# Swapping residues in an antibody Fv against ribosomal protein uL29

The target is bacterial large ribosomal subunit protein uL29: MKIKELRESSVEELSARRRELKQEALNLRVQQSAGGGQLENPARLTHIRREIARIETIINERARAAAAKKAA

The starting Fv, numbered sequentially along each chain: VH: QVQLKESGPGLVAPSQSLSITCTVSGFSLTRAQVHWVRQPPGKGLEWLGMMSSFGTTYYNSALKSRLSISKDNSKSQVFLKMNSLQTDDTAMYYCASRVVRSETELEYWGQGTSVTVSS VL: DIVMTQSPSSLAMSVGQKVTMNCKSSQSLLESDYPNEFLAWYQQKPGQSPKLLIYFASDRASGVPDRFIGSGSGTDFTLTISSVEAEDLADYFCQQYLNGLPTFGGGTKVEIK

Backbone model:
């Protein structure tokens, strides 16, 4: 997912996607343990972590802007 | 200028499938969420599902097994399909959107299309 | 699913009176990393589509008159019409939109006597 596309999404959509990505990562780690430490797509966990980090950056930026608007 | 318009069959026999098209103008579907909401006569609003700006679909958990939402970005259309209709699926069906980068909610609504399920 | 409960189911008021209606959610609508509750209010006049009034519990949508006031937090929310007008005859619905799985309350019908 490009950063531009994430920035055009609502906080609600970003939070929902983050929850889904976290569940997928959990499922892959369970699969890894059951399969003797092997993953079908080891790069997928890395892509998930990177996308979650981008989502959290965007949510934090918007939360700071929302908090500043309330304090004004 | 943002507009949404629903187009559906009007009358459907029980056990058949419903297909409704939401045609949008004034925005790109890649920059919007489109939601489906229904309202039985004289009753409240029921959320059915959503096509996210990412292209991910979300569904009402009680109806998920009967629902499918898809889109065609080039035609500016979002599609709702519902299987195994019964008389209590009789309702006004709306599409609604959140179109811009703002943190608002469903600002734009279609006029709705009436669906009656009757033998 | 998050259950949304509205009260009263109906009320009637004279023009100029204050209208208050309530919405309660089965769980908090506040995310830990965002300062606003994910709660919206809609107005539906007879024969019309719903119209967004309030989002984030208290923010008025564009073009919504100042007499519409959203308040509350956590699980308990209120829509107030400070001085009701004849044109405010409508059904009013609250909606949570936490985590991309929205649900609506059952609605409050406002009549003008």
């Amino acid at each position: 997912m490009k950063i531009k596309e994430l920035r055009e999404s609502s906080v609600e959509e970003l939070s929902a996607r983050r929850r889904e990505l976290k569940q997928e990562a959990l499922n892959l780690r369970v699969q890894q343990s059951a399969g003797g430490g092997q993953l079908e797509n080891p790069a997928r966990l890395t892509h998930i972590r990177r996308e979650i980090a981008r989502i959290e950056t965007i949510i934090n930026e918007r939360a700071r802007a929302a908090a500043a608007k309330k304090a004004a | 200028q943002v507009q949404l318009k629903e187009s559906g069959p009007g009358l459907v026999a029980p056990s058949q499938s419903l297909s409704i098209t939401c045609t949008v103008s004034g925005f790109s579907l890649t920059r919007a969420q489109v939601h489906w909401v229904r309202q039985p006569p004289g009753k409240g609003l029921e959320w059915l599902g959503m096509m996210s700006s990412f292209g991910t679909t979300y569904y009402n958990s009680a109806l998920k097994s009967r629902l499918s939402i898809s889109k065609d970005n080039s035609k500016s259309q979002v599609f709702l399909k519902m299987n195994s209709l019964q008389t209590d699926d009789t309702a006004m069906y709306y599409c609604a959107s959140r179109v811009v980068r703002s943190e608002t909610e469903l600002e734009y609504w279609g006029q709705g299309t009436s669906v009656t399920v009757s033998s | 699913d998050i259950v949304m409960t509205q009260s009263p189911s109906s009320l009637a008021m004279s023009v100029g009176q204050k209208v208050t209606m309530n919405c309660k959610s089965s769980q908090s609508l506040l995310e830990s990393d965002y300062p606003n509750e994910f709660l919206a209010w809609y107005q539906q006049k007879p024969g019309q589509s719903p119209k967004l009034l309030i989002y984030f519990a208290s923010d008025r949508a564009s073009g919504v008159p100042d007499r519409f006031i959203g308040s509350g937090s956590g699980t308990d929310f209120t829509l107030t019409i400070s001085s009701v007008e004849a044109e405010d005859l409508a059904d009013y619905f609250c909606q949570q939109y936490l985590n991309g799985l929205p649900t609506f309350g059952g609605g409050t019908k406002v009549e003008i006597k």

All structures here are predictions, and every binding outcome is computed from them rather than measured.

## Light-chain P to G at position 35

Light-chain P35, in CDR-L1, rests against the target's helical A63 and A66. How does a flexible glycine compare with the parent, meaning the best design so far?

Result: The swap is predicted to diminish binding. The mutant cannot be placed confidently on the target. Proline probably provides both a nonpolar surface for the alanines and a stiffer loop.

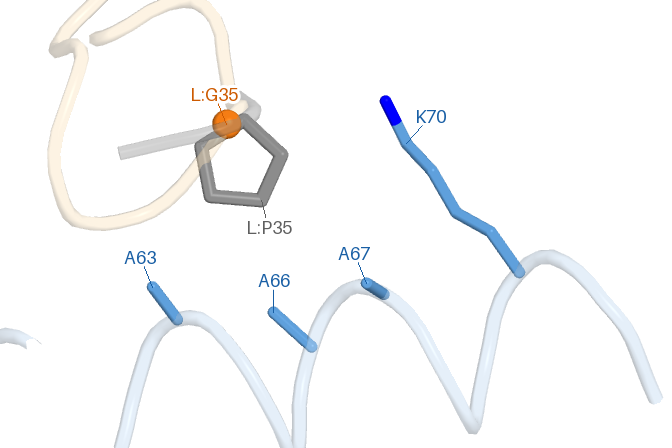
Light-chain P to G at position 35, overlaid on the parent's pose near target A63, A66, A67 and K70, with the old side chain gray, the new orange and the target blue. Dashes in these pictures mark polar contacts in a single prediction; the discussion ignores those that don't recur across predictions.

## Light-chain G to S at position 100 and L to S at position 101

In CDR-L3, G100 grazes target E12 and A16, while L101 has no lasting contact. What do two small polar residues do here?

Result: The pair is predicted to be tolerated. Light-chain S100 skims target A16 and R19, and S101 finds no partner. Some packing elsewhere is lost, apparently at little cost, and the parent stays.

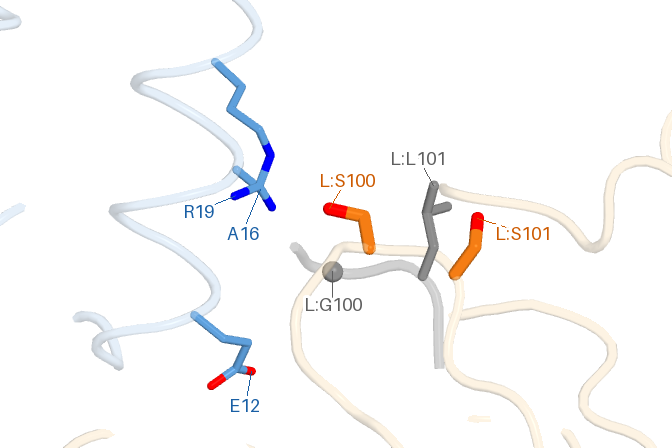
Light-chain serine swaps at positions 100 and 101, with target E12, A16 and R19.

## Heavy-chain V to Y at position 99

V99 sits in CDR-H3 without steadily touching the target. Does a large aromatic side chain matter there?

Result: This swap is predicted to boost binding and is carried forward. The tyrosine makes no steady contact either, but neighboring heavy-chain V100 gains a backbone-to-backbone hydrogen bond with target S10 and packs against E13. The benefit may come indirectly, through loop shape.

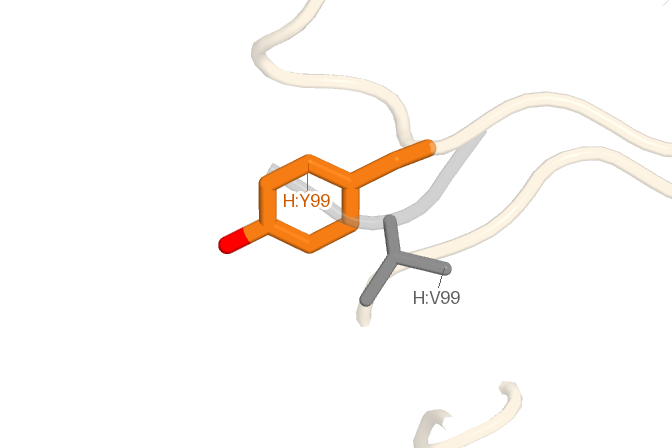
Heavy-chain V to Y at position 99, with no target residue close enough to draw.

## Heavy-chain S to D at position 53

In the current parent, S53 of CDR-H2 only brushes target E13. What happens when it takes on a charge?

Result: The mutant is predicted to bind more weakly, so serine stays. The aspartate puts a negative charge beside the target's glutamate, and repulsion is the likely cause.

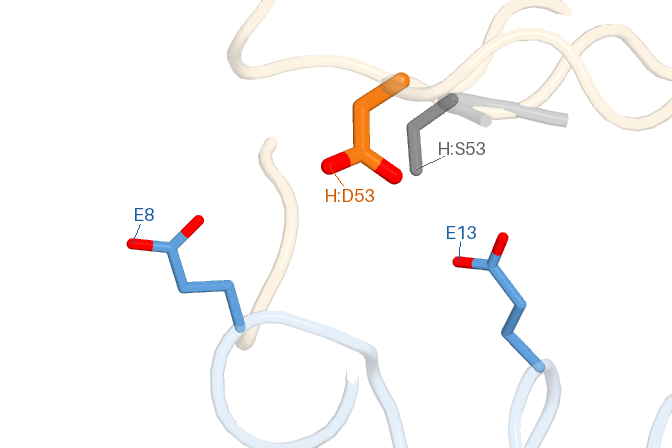
Heavy-chain S to D at position 53, with target E8 and E13.

## Light-chain L to Y at position 98

L98, in CDR-L3, has no consistent target contact. How does the longer tyrosine fare?

Result: Predicted binding is essentially unchanged, and the swap is dropped. Tyrosine packs against target R19, which also gains a salt bridge to light-chain E31. However, light-chain N99 loses its backbone hydrogen bond to R19, and heavy-chain V100 loses its new contacts. Gains and losses seem to cancel.

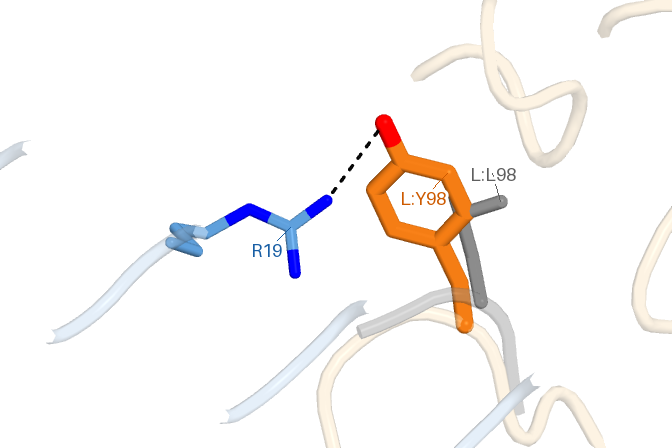
Light-chain L to Y at position 98, with target R19.

## Heavy-chain F to L at position 54

The ring of F54, in CDR-H2, lies against target M1 and E13. What does leucine do in its place?

Result: Leucine is predicted to be tolerated, though the parent stands. It keeps the M1 contact and gives up E13, while heavy-chain V100 loses its bond to target S10. A nonpolar side chain may be enough here, aromatic or not.

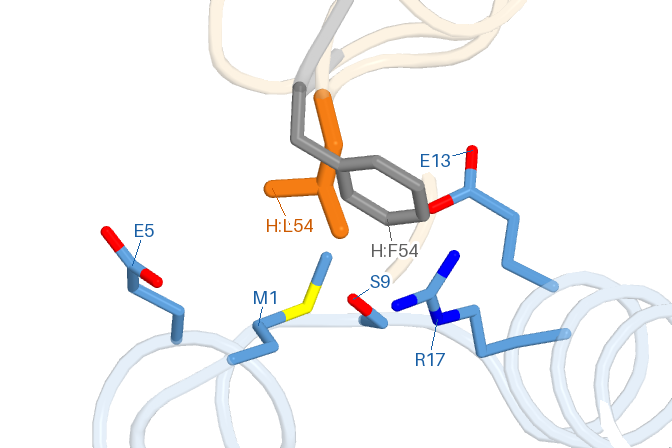
Heavy-chain F to L at position 54, with target M1, E5, S9, E13 and R17.

## Light-chain Y to V at position 34

Y34, in CDR-L1, packs against target V11, R62 and A63. How does a compact, branched side chain compare?

Result: The swap is predicted to be severely damaging and is discarded. No reliable bound arrangement emerges. Valine probably cannot span the surface that the tyrosine ring covers.

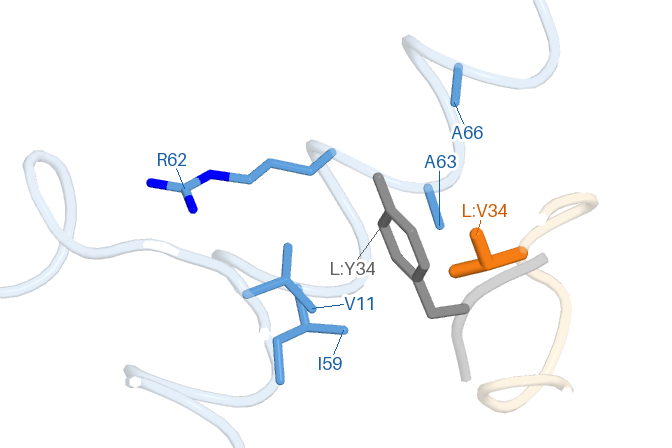
Light-chain Y to V at position 34, with target V11, I59, R62, A63 and A66.

## Light-chain N to T at position 36

N36, also in CDR-L1, hydrogen-bonds to target K70. What follows from a shorter polar side chain?

Result: The mutant is predicted to bind about as tightly as the parent, which is retained. Threonine hardly reaches K70, suggesting that the hydrogen bond contributes little.

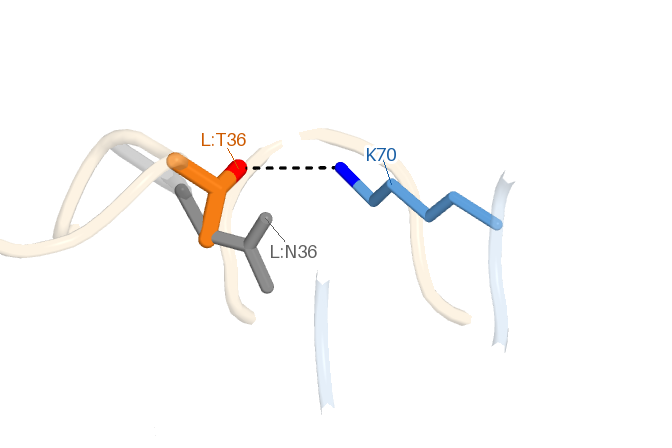
Light-chain N to T at position 36, with target K70.

## Light-chain E to L at position 31 and L to F at position 98

E31, in CDR-L1, hydrogen-bonds to target S15 and forms a salt bridge with R18. L98 still lacks a steady partner. What comes of making both swaps?

Result: Together they are predicted to be advantageous, and both enter the parent. Light-chain L31 packs against target S15, while F98 makes no steady contact. Heavy-chain Q33 gains a hydrogen bond to target S10, although heavy-chain V100 and light-chain Y97 lose contacts. Nonpolar packing may suit position 31, but neither swap can be credited alone.

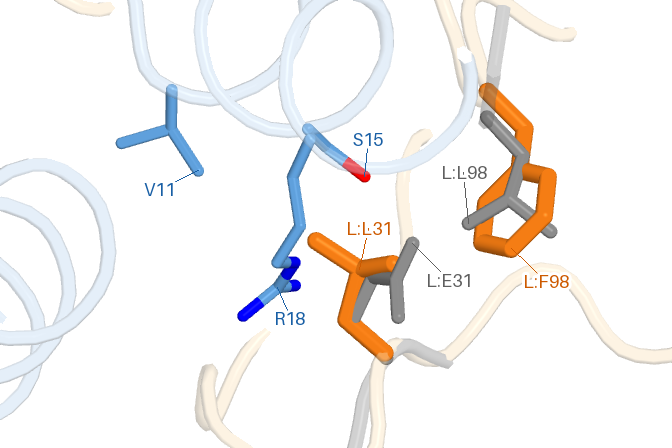
Light-chain E to L at position 31 and L to F at position 98, with target V11, S15 and R18.

## Heavy-chain S to T at position 102

S102, in CDR-H3, has no regular contact with the target. Does an extra methyl group register?

Result: The swap is predicted to be neutral and is left behind. Threonine also stays clear of the target, which probably explains the outcome, though heavy-chain V100 now touches target E8.

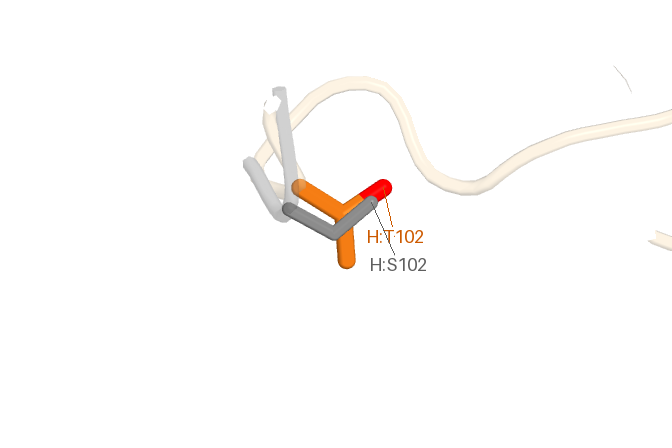
Heavy-chain S to T at position 102, with no target residue near enough to show.

## Light-chain P to D at position 35

P35 still packs against target A63 and A66. How does aspartate behave in this spot?

Result: It is predicted to diminish binding sharply, so proline remains. The model finds no convincing placement. Like glycine, aspartate lacks the rigid, nonpolar ring, and a charge facing two alanines may add a further penalty.

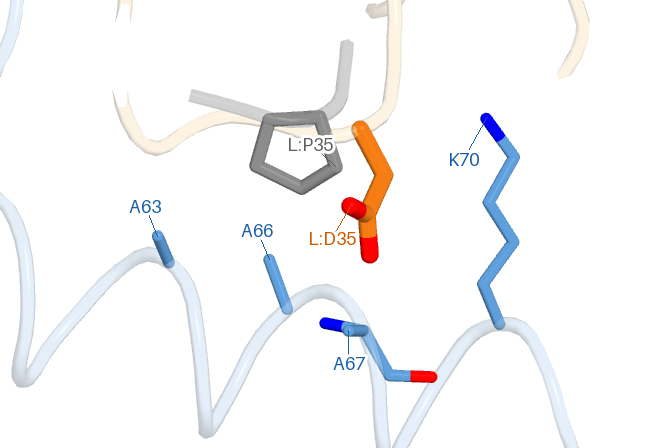
Light-chain P to D at position 35, overlaid on the parent's pose, with target A63, A66, A67 and K70.

## Heavy-chain S to G at position 52

S52, in CDR-H2, makes only glancing contact with target E13. What if its side chain is removed?

Result: Glycine is predicted to be tolerated, and the parent is unchanged. The faint contact persists, while heavy-chain F54 trades target E13 for E5. The serine hydroxyl seems dispensable in this parent.

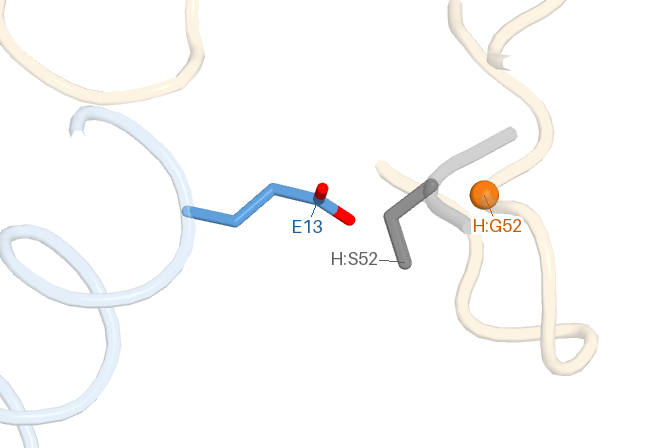
Heavy-chain S to G at position 52, with target E13.

## Light-chain D to T at position 33

D33, in CDR-L1, forms a salt bridge with target R18. What does an uncharged threonine change?

Result: The mutant is predicted to bind more tightly and becomes the parent. Threonine lightly touches target N60, A63 and R64, and contacts shift across the interface. Heavy-chain S52 and Y58 gain packing against target E13 and R17 respectively, and framework heavy-chain K64 pairs with E20.

Meanwhile, the salt bridge from heavy-chain R101 to target E8 disappears, as does packing of light-chain L31 against S15 and Y34 against V11. Releasing R18 may let the Fv settle into a better overall position.

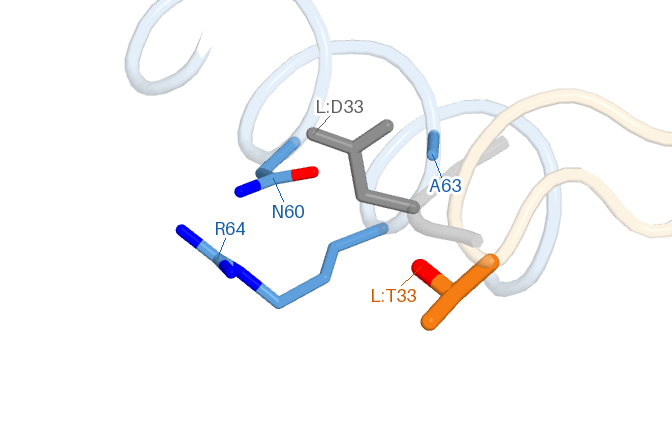
Light-chain D to T at position 33, with the old binder overlaid on the new pose beside target N60, A63 and R64.

## Light-chain Y to I at position 34

Y34 now lies against target R62, A63 and A66. What is the effect of isoleucine, one carbon larger than valine?

Result: Isoleucine is predicted to be highly damaging, and tyrosine is kept. The mutant's position on the target is again uncertain. Both branched replacements suggest that this site needs the reach or flat face of a ring.

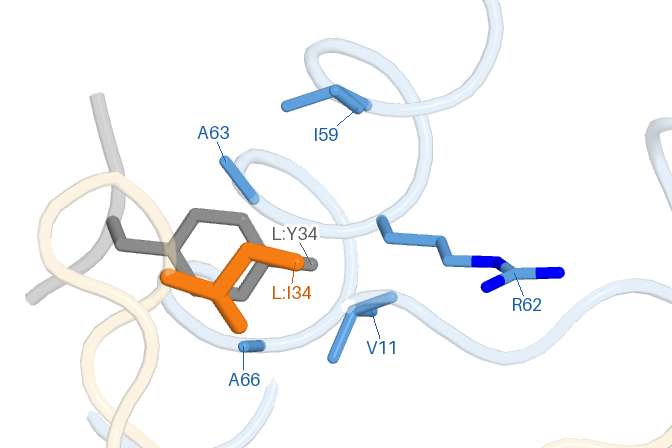
Light-chain Y to I at position 34, with target V11, I59, R62, A63 and A66.

## Heavy-chain Q to H at position 33 and S to Y at position 52

Q33, in CDR-H1, hydrogen-bonds to target S10 and E12. Both it and S52 pack against E13. How do two rings fare here?

Result: This mutant is predicted to bind far more weakly and is set aside. Both rings touch target E13, but the glutamine's hydrogen bonds vanish, along with the backbone bond from heavy-chain S53 to E13. Despite some new contacts elsewhere, lost hydrogen bonding or crowding could explain the drop. The swaps' separate effects are unknown.

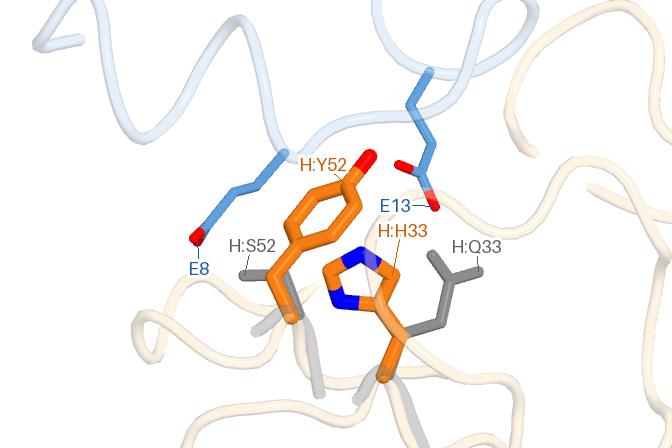
Heavy-chain Q to H at position 33 and S to Y at position 52, with the old binder overlaid on the new pose beside target E8 and E13.

## Heavy-chain R to K at position 98 and light-chain N to Y at position 99

Heavy-chain R98, in CDR-H3, forms a salt bridge with target E12. Light-chain N99, in CDR-L3, makes a backbone hydrogen bond to R19. What happens when both change?

Result: The combination is predicted to diminish binding greatly and is not kept. Lysine preserves the salt bridge, while tyrosine loses the R19 bond and just skims target S15 and R18. Three other links go: heavy-chain Q33 to target E12, heavy-chain K64 to E20, and light-chain S32 to N60. Either swap, or both, may disturb the fit.

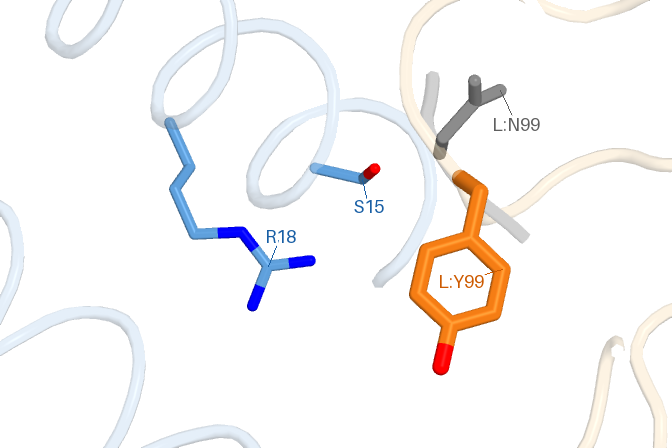
Light-chain N to Y at position 99, with target S15 and R18.

## What this target wants from a binder

The best design carries heavy-chain V to Y at position 99, plus light-chain E to L at position 31, D to T at position 33 and L to F at position 98. It is predicted to bind much more tightly than the start, with a moderately confident interface.

Its sequence: VH: QVQLKESGPGLVAPSQSLSITCTVSGFSLTRAQVHWVRQPPGKGLEWLGMMSSFGTTYYNSALKSRLSISKDNSKSQVFLKMNSLQTDDTAMYYCASRYVRSETELEYWGQGTSVTVSS VL: DIVMTQSPSSLAMSVGQKVTMNCKSSQSLLLSTYPNEFLAWYQQKPGQSPKLLIYFASDRASGVPDRFIGSGSGTDFTLTISSVEAEDLADYFCQQYFNGLPTFGGGTKVEIK

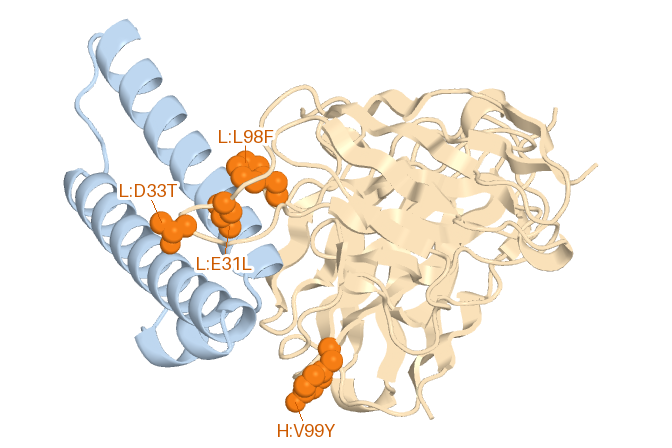
The final complex, with the target pale blue, the binder pale orange and side chains that differ from the start as orange spheres.

The predictions most clearly favor an aromatic light-chain Y34 and a rigid P35 against the target helix spanning R62 to K70. Nearby, they favor uncharged T33 over aspartate, and L31, which ends up against target I59, when paired with F98. Heavy-chain Y99 appears to help indirectly.

The modelled interface also uses heavy-chain Q33 for hydrogen bonds to target S10 and E12, small neutral S52 and S53 at E13, and nonpolar F54 at M1. Heavy-chain Y58 covers target A16, R17 and E20, while positive R98 and K64 meet E12 and E20 respectively. The light-chain backbone at positions 99 and 100 holds target R19.

The predictions argue against valine or isoleucine at light-chain 34, glycine or aspartate at light-chain 35, and negative charge at heavy-chain 53. They also disfavor heavy-chain H33 with Y52, and heavy-chain K98 with light-chain Y99, though only as pairs.